# Reading a minibinder interface on an Agreia regulator domain

A tryptophan in a loop, flanked by a helix and a run of strands, is the landmark of this binding site. The target is an MmyB-like transcription regulator ligand binding domain-containing protein from Agreia, and the binder is a 64-residue minibinder.

Target sequence: MHDDAASVRSRAALSDLLASWTTIPAFLCDRFFTVLASNAAAAALSQGFTEGTNLARFAFLEPDVDRGHANWHEASAQMAALLRESLDEHEPDSAVDTIVGELSVHSRDFSVAWADESRRATSRGIVPFDDSPVGRITCSYYMLTVPESDDDVLFIWQPVDEVSRSRLDELIERRRTSESN

Starting binder: SNPDDYIFLAIPKEFAQFVPFLAEKILDGMAALADPDIEILMDTSEDDDEVYMLFYGKRKEDLN

In silico complex, binder last:
Amino acid sequence: MHDDAASVRSRAALSDLLASWTTIPAFLCDRFFTVLASNAAAAALSQGFTEGTNLARFAFLEPDVDRGHANWHEASAQMAALLRESLDEHEPDSAVDTIVGELSVHSRDFSVAWADESRRATSRGIVPFDDSPVGRITCSYYMLTVPESDDDVLFIWQPVDEVSRSRLDELIERRRTSESN
Amino acid sequence: SNPDDYIFLAIPKEFAQFVPFLAEKILDGMAALADPDIEILMDTSEDDDEVYMLFYGKRKEDLN
């Protein structure tokens, strides 16, 4: 590697890598949970995983999101904890204040999760995607950090069993066929 | 694609069993995008909490 130790990590290299993965849903976020890059498998799994989408706004404010499922309280607590940790580790930033203020005004679920200052973020979770046209797909995710970035985070998703794997593969294929028209 | 490109990632040690899978997919993806005269290499290190993975290209003529 010529001067790789001197090179600055490029979001573009990660974007190209994610695009090369056809069956592994993955996306890259900044520390505010804005999706910077995602692949087709991630977009097939959720509209919230598309480039430019803020995951926290999608989770707490999007009308069609199911907030009654068993994992919702854990997911909401996780999101609030991640936002709080971003605030604690950085200089005050008006973008974070704006997001937290918006969510606090418009989402009771966020206000409840935000009030629990004892919750710490984790690097793994399990999410059921119940609204899939191919049936429920349950995936786990792993959060990886990107050293030498401003706390960019990479989410990598895996189906939890063979049924979810099969349904995910079908969903990806449907999306690919539809986009090839 | 660019020999100066690199990918640097950290994963919590409690998930270290996934490192071989992740490394394979990252190496395959980077190699598919790289010029034929570039080899993709991986270095690892760790601290108390995390495993660090650095993926980078090196010209084959510079390997010994």

Every structure and every effect on binding described here comes from computation, not measurement.

The binder's first strand pairs with the target's backbone at Thr145, while its first helix lies against the target's Leu17, Trp21, Ile24 and Tyr142. Each step makes replacements in the template, the best design so far, and is judged against it.

## Binder loop, pairing strand and helix

Step 1, D35A, brings a predicted loss. The binder's Asp35 sits in a loop with no lasting target contact, and the alanine variant cannot be placed reliably on the target. The contacts do not explain this result.

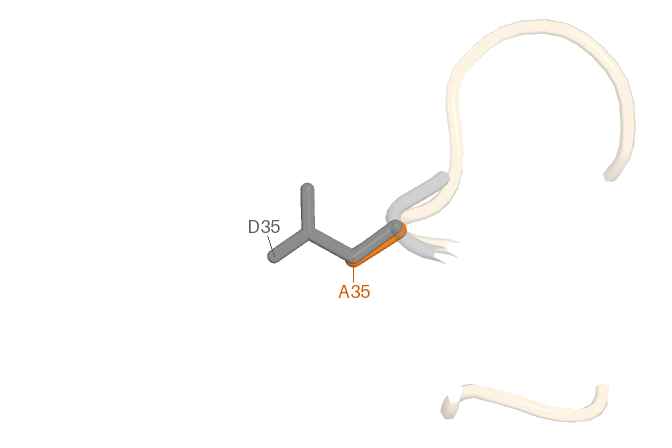
D35A, with no target residue near enough to draw; close-ups show the old side chain in gray, the new one in orange and target residues in blue. Dashes in these pictures mark polar contacts in a single prediction; the text goes by what most predictions agree on, which may be fewer bonds.

Step 2 combines A10G/K58V, for a predicted loss. The binder's Ala10 hydrogen-bonds backbone to backbone with target Thr145 and rests against target Pro147, whereas Lys58, on the binder's third strand, has no steady partner. The variant's position is uncertain, and neither replacement can be blamed alone.

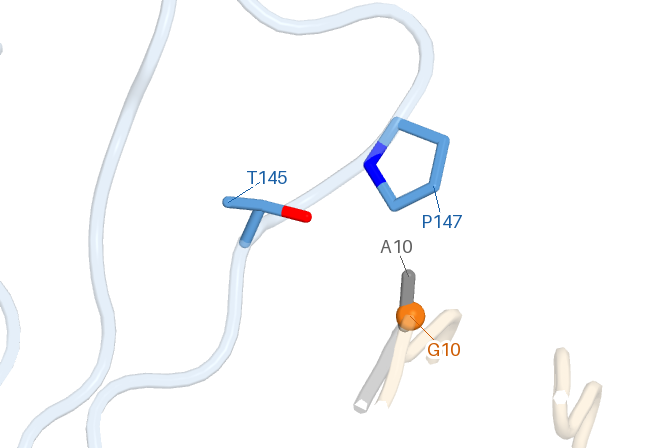
A10G, laid onto the template's pose, with target Thr145 and Pro147.

In step 3, F21M gives a large predicted loss. Phe21, on the binder's helix, leans on target Ile24. Methionine trades that rigid ring for a flexible chain, but with no dependable model of the complex, its contacts in this template are unknown.

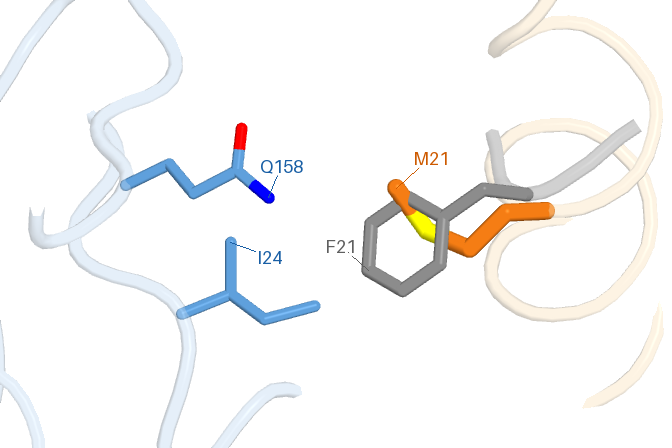
F21M beside target Ile24 and Gln158.

Step 4 is G29Y, and the predicted loss is large. At Gly29 the binder's helix just grazes target Leu17 and Ser20. Glycine lets helices approach closely, so a tyrosine ring plausibly crowds them apart, though no clear bound arrangement emerges to confirm it.

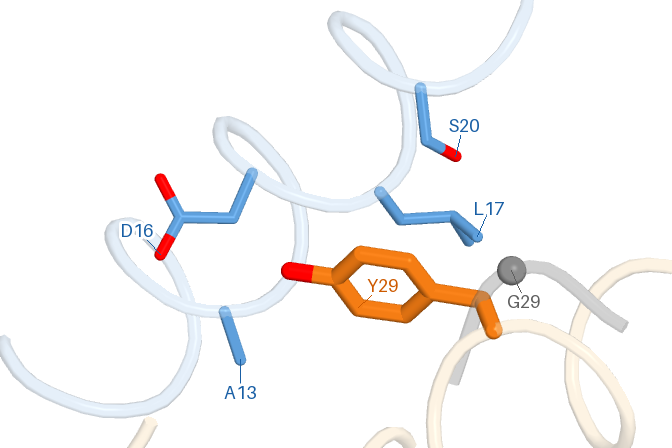
G29Y with target Ala13, Asp16, Leu17 and Ser20.

A10L/K25R, in step 5, produces a predicted loss. The binder's Ala10 lies against target Pro147, and its Lys25 meets target Trp21 and Ile24, with a backbone hydrogen bond to the tryptophan. Both replacements add bulk at existing contacts. Either could be responsible, and the variant's placement is unresolved.

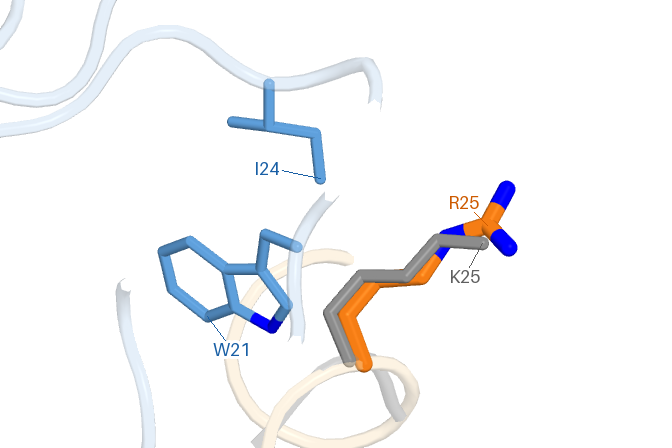
K25R, superimposed on the template's pose, with target Trp21 and Ile24.

Step 6 introduces L22F, at a large predicted loss. Leu22 of the binder's helix only brushes target Leu144 and Ile156, and the variant finds no convincing fit. Light contact need not mean spare room: the ring may be too big for this space or for the binder's own core.

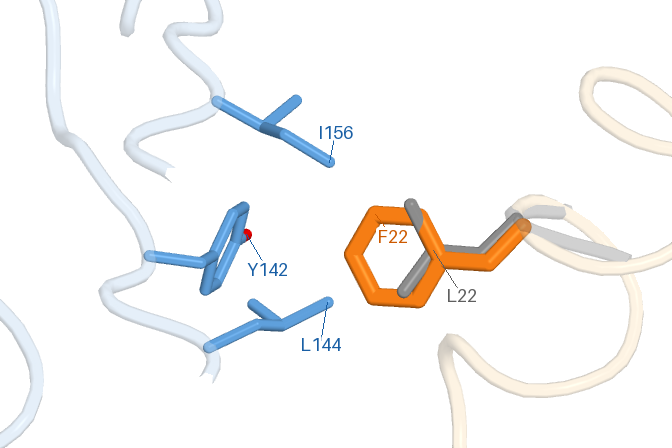
L22F near target Tyr142, Leu144 and Ile156.

With L9Y, step 7 also shows a large predicted loss. Leu9, on the binder's pairing strand, nestles against target Leu144 and Leu154. The variant cannot be modelled in place with confidence, but a longer ring with a polar tip probably suits this aliphatic patch poorly. The starting design remains the template.

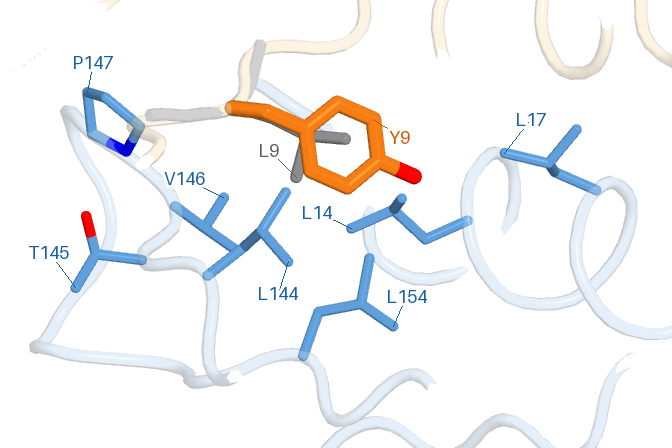
L9Y, laid onto the template's pose, among target Leu14, Leu17, Leu144, Val146 and Leu154.

## Around the target's Thr145 and the neighbouring loops

Step 8, E50Y, yields a large predicted gain. Glu50, on the binder's third strand, lightly touches target Thr145, while Tyr50 holds no steady target contact. The binder's Asp5 also leaves target Ala13. No new contact explains the gain; removing a negative charge or favouring the strand conformation might contribute. E50Y is carried forward in the new template.

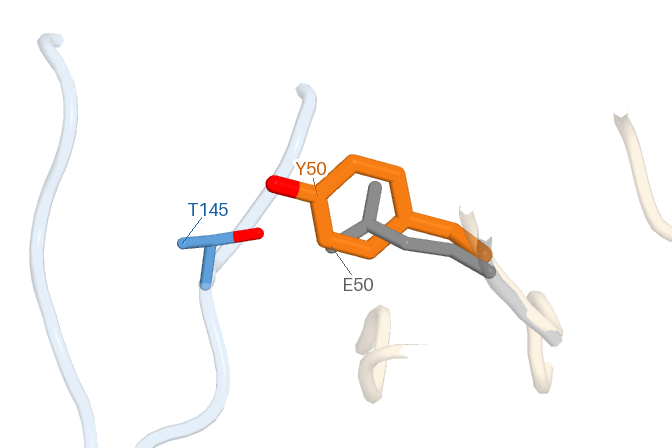
E50Y near target Thr145.

Step 9 makes F15Y, and a large predicted loss follows. The binder's loop residue Phe15 lies against target Ser123, Arg124 and Tyr142. Tyrosine adds only a hydroxyl, yet in this template it leaves no reliable bound model, so the cause stays open.

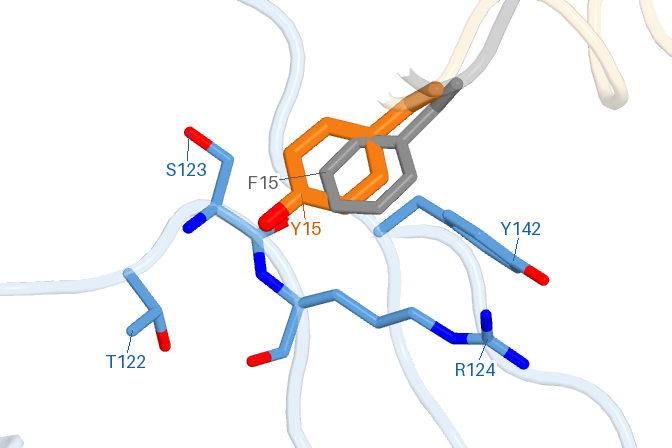
F15Y, overlaid on the template's pose, with target Thr122, Ser123, Arg124 and Tyr142.

For Y6A/F8W, step 10, the result is a large predicted loss. The binder's loop residue Tyr6 hydrogen-bonds to target Glu148, and its strand residue Phe8 covers target Pro147 and Glu148. One ring is removed and the other enlarged. The complex becomes uncertain, and the two effects cannot be separated.

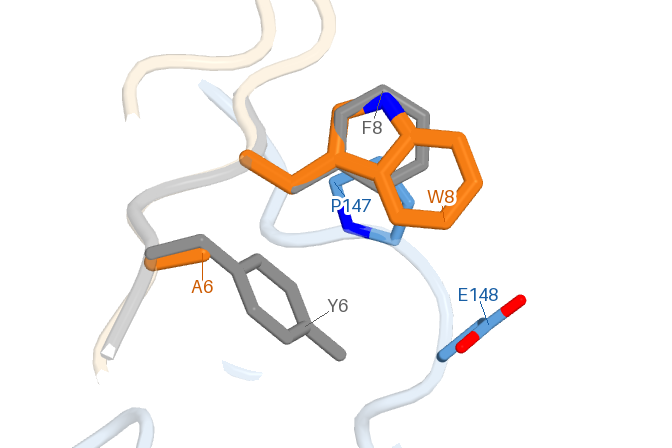
Y6A/F8W beside target Pro147 and Glu148.

Step 11 joins A10G/F21M and delivers a predicted gain. The binder's Gly10 gives up alanine's contact with target Pro147, but keeps the pairing with target Thr145 and adds backbone hydrogen bonding to that residue. In this template the binder's Phe21 only skims target Ile24 and Gln158, whereas Met21 settles against target Tyr142 and Gln158.

Neighbours adjust too. The binder's Phe18 trades target Gln158 for Arg124, its Leu22 reaches target Tyr142 as its Phe15 leaves that ring, and its Leu33 meets target Ser20. Both replacements appeared in predicted losses earlier, so their value seems to depend on each other, on the binder's Tyr50, or on both. Neither earns the credit alone, and both enter the template.

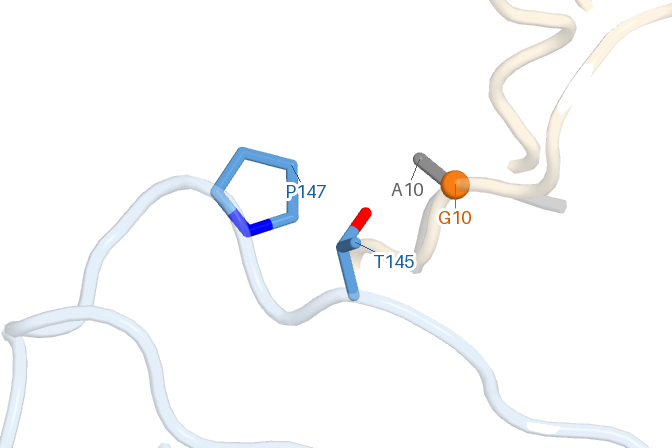
A10G with target Thr145 and Pro147.

## The target's Ser123 loop and Tyr142 patch

Step 12, F15E/L33T, leaves predicted binding about level. Where the binder's Phe15 rested on target Ser123 and Arg124, Glu15 hydrogen-bonds to the serine and lies along the arginine, forming a salt bridge. On the binder's helix, Leu33 had covered target Asp16 and Ser20, but Thr33 scarcely reaches Ser20. The binder's Ile11 also loses target Leu144. New polar bonds may offset lost packing, and the template stays.

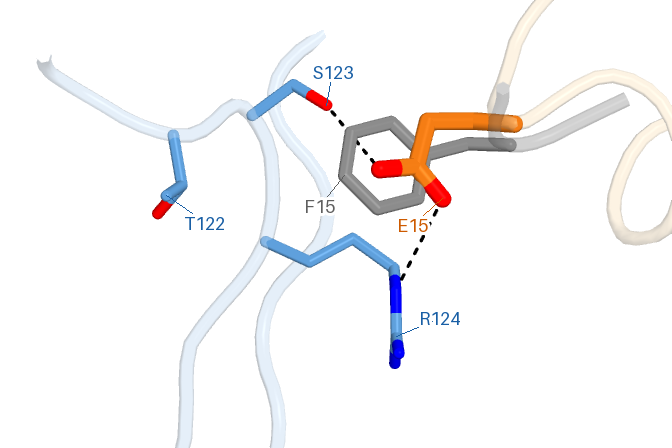
F15E with target Thr122, Ser123 and Arg124.

I11T/F15Y makes little predicted difference in step 13. The binder's Thr11, branched like isoleucine, preserves the strand's contact with target Leu144. Its Tyr15 keeps target Ser123 and Arg124, adds Thr122 and hydrogen-bonds to the Ser123 backbone. Elsewhere, binder Tyr6 gains target Arg9 and binder Leu22 gains target Leu144, while binder Pro12 loses target Ser123. Set beside step 9, this suggests that tolerance of Tyr15 depends on the surrounding sequence. Neither replacement is kept.

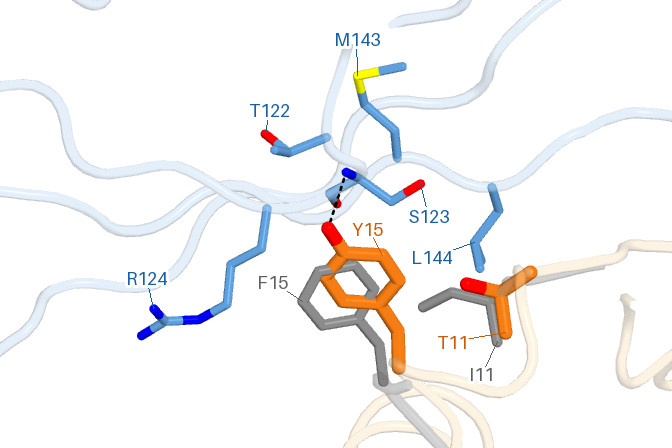
I11T/F15Y with target Thr122, Ser123, Arg124, Met143 and Leu144.

Step 14, L22A, is predicted to be roughly neutral. The binder's Leu22 now contacts target Tyr142 and Ile156, and alanine retains only Tyr142. Binder Lys25 takes up target Ile156, while binder Leu9 and Phe15 reach target Leu14 and Thr122, respectively. Binder Pro12 and Met21 lose target Ser123 and Gln158. Neighbours apparently compensate for the smaller side chain, and the template keeps leucine.

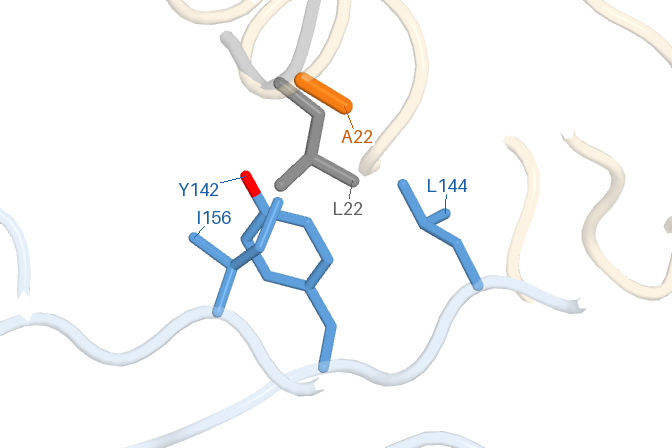
L22A near target Tyr142, Leu144 and Ile156.

## The rim and the helix-to-helix contact

In step 15, Y50H brings neither a predicted gain nor a loss. Both binder rings only graze target Thr145. This fits the idea that step 8 owed more to replacing glutamate than to any contact specific to tyrosine, which stays in the template.

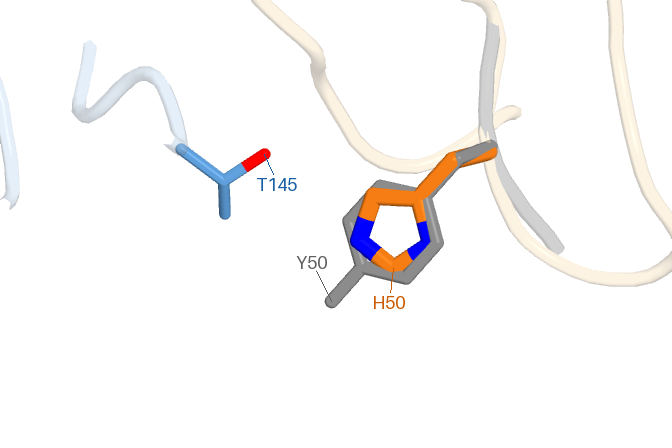
Y50H near target Thr145.

Step 16 pairs Y6L/F15T, with essentially no predicted change. The binder's Tyr6 had hydrogen-bonded to and rested on target Glu148, whereas Leu6 merely brushes target Ala13. Binder Thr15 exchanges the ring's packing against target Ser123 and Arg124 for a hydrogen bond to Ser123, and binder Ile11 slips off target Leu144. Both rings seem dispensable in this combination, but the template is unchanged.

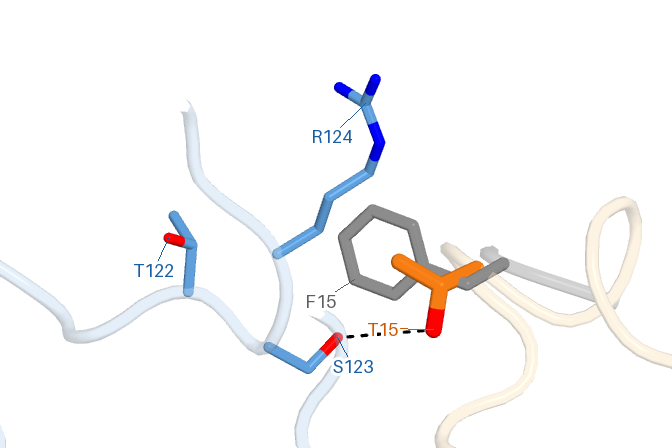
F15T with target Thr122, Ser123 and Arg124.

G29S, in step 17, comes out as a predicted loss. The binder's Gly29 lightly touches target Leu17, Ser20 and Trp21, and serine forms a hydrogen bond to the tryptophan. Binder Phe15 regains target Tyr142, but binder Tyr6, Phe18 and Met21 lose packing against target Glu148, Arg124 and Tyr142, respectively. Even a small side chain here may shift the binder enough to outweigh a new hydrogen bond, and glycine stays.

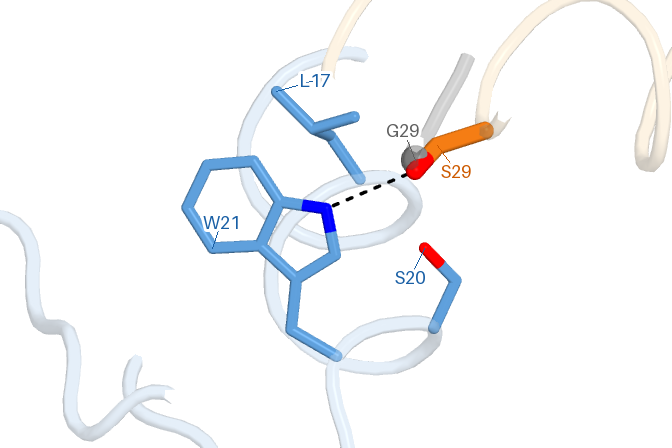
G29S with target Leu17, Ser20 and Trp21.

## The whole interface

The best design is the template from step 11, carrying A10G/F21M/E50Y. It shows a large predicted gain over the start, and its interface is modelled with confidence.

Final binder: SNPDDYIFLGIPKEFAQFVPMLAEKILDGMAALADPDIEILMDTSEDDDYVYMLFYGKRKEDLN

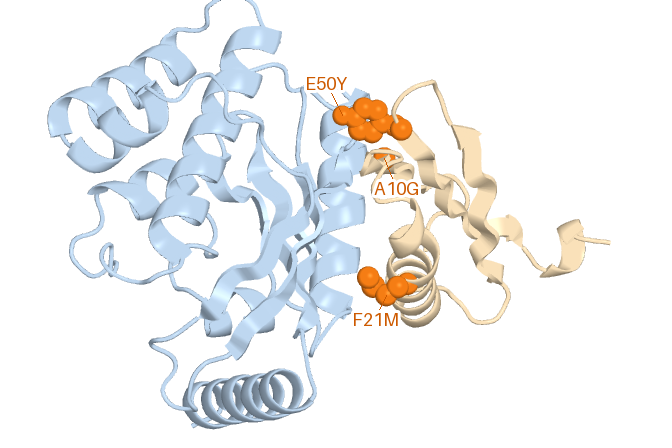
The final complex, with the target in pale blue, the binder in pale orange and side chains that differ from the start as orange spheres.

The predictions favor a binder strand paired with target Thr145 and lined with nonpolar side chains: Ile7 against the target's helix, Phe8 over target Pro147 and Leu9 against target Leu154. On the binder's helix, Phe18, Met21 and Leu22 gather around target Tyr142, while Lys25 and Ile26 meet target Trp21. Glycine at binder position 10 and methionine at 21 are favored together, in a design that already has Tyr50. At that position, tyrosine is preferred to glutamate, and histidine serves about as well.

Binder positions 6, 11, 15 and 33 accept other chemistry in the combinations tried, with position 15 meeting the target's Ser123 loop through either packing or polar bonds. The predictions argue against aromatic rings at binder positions 9 and 22, and against even serine in place of Gly29. They also favor keeping the binder's Asp35, although it has no steady contact with the target.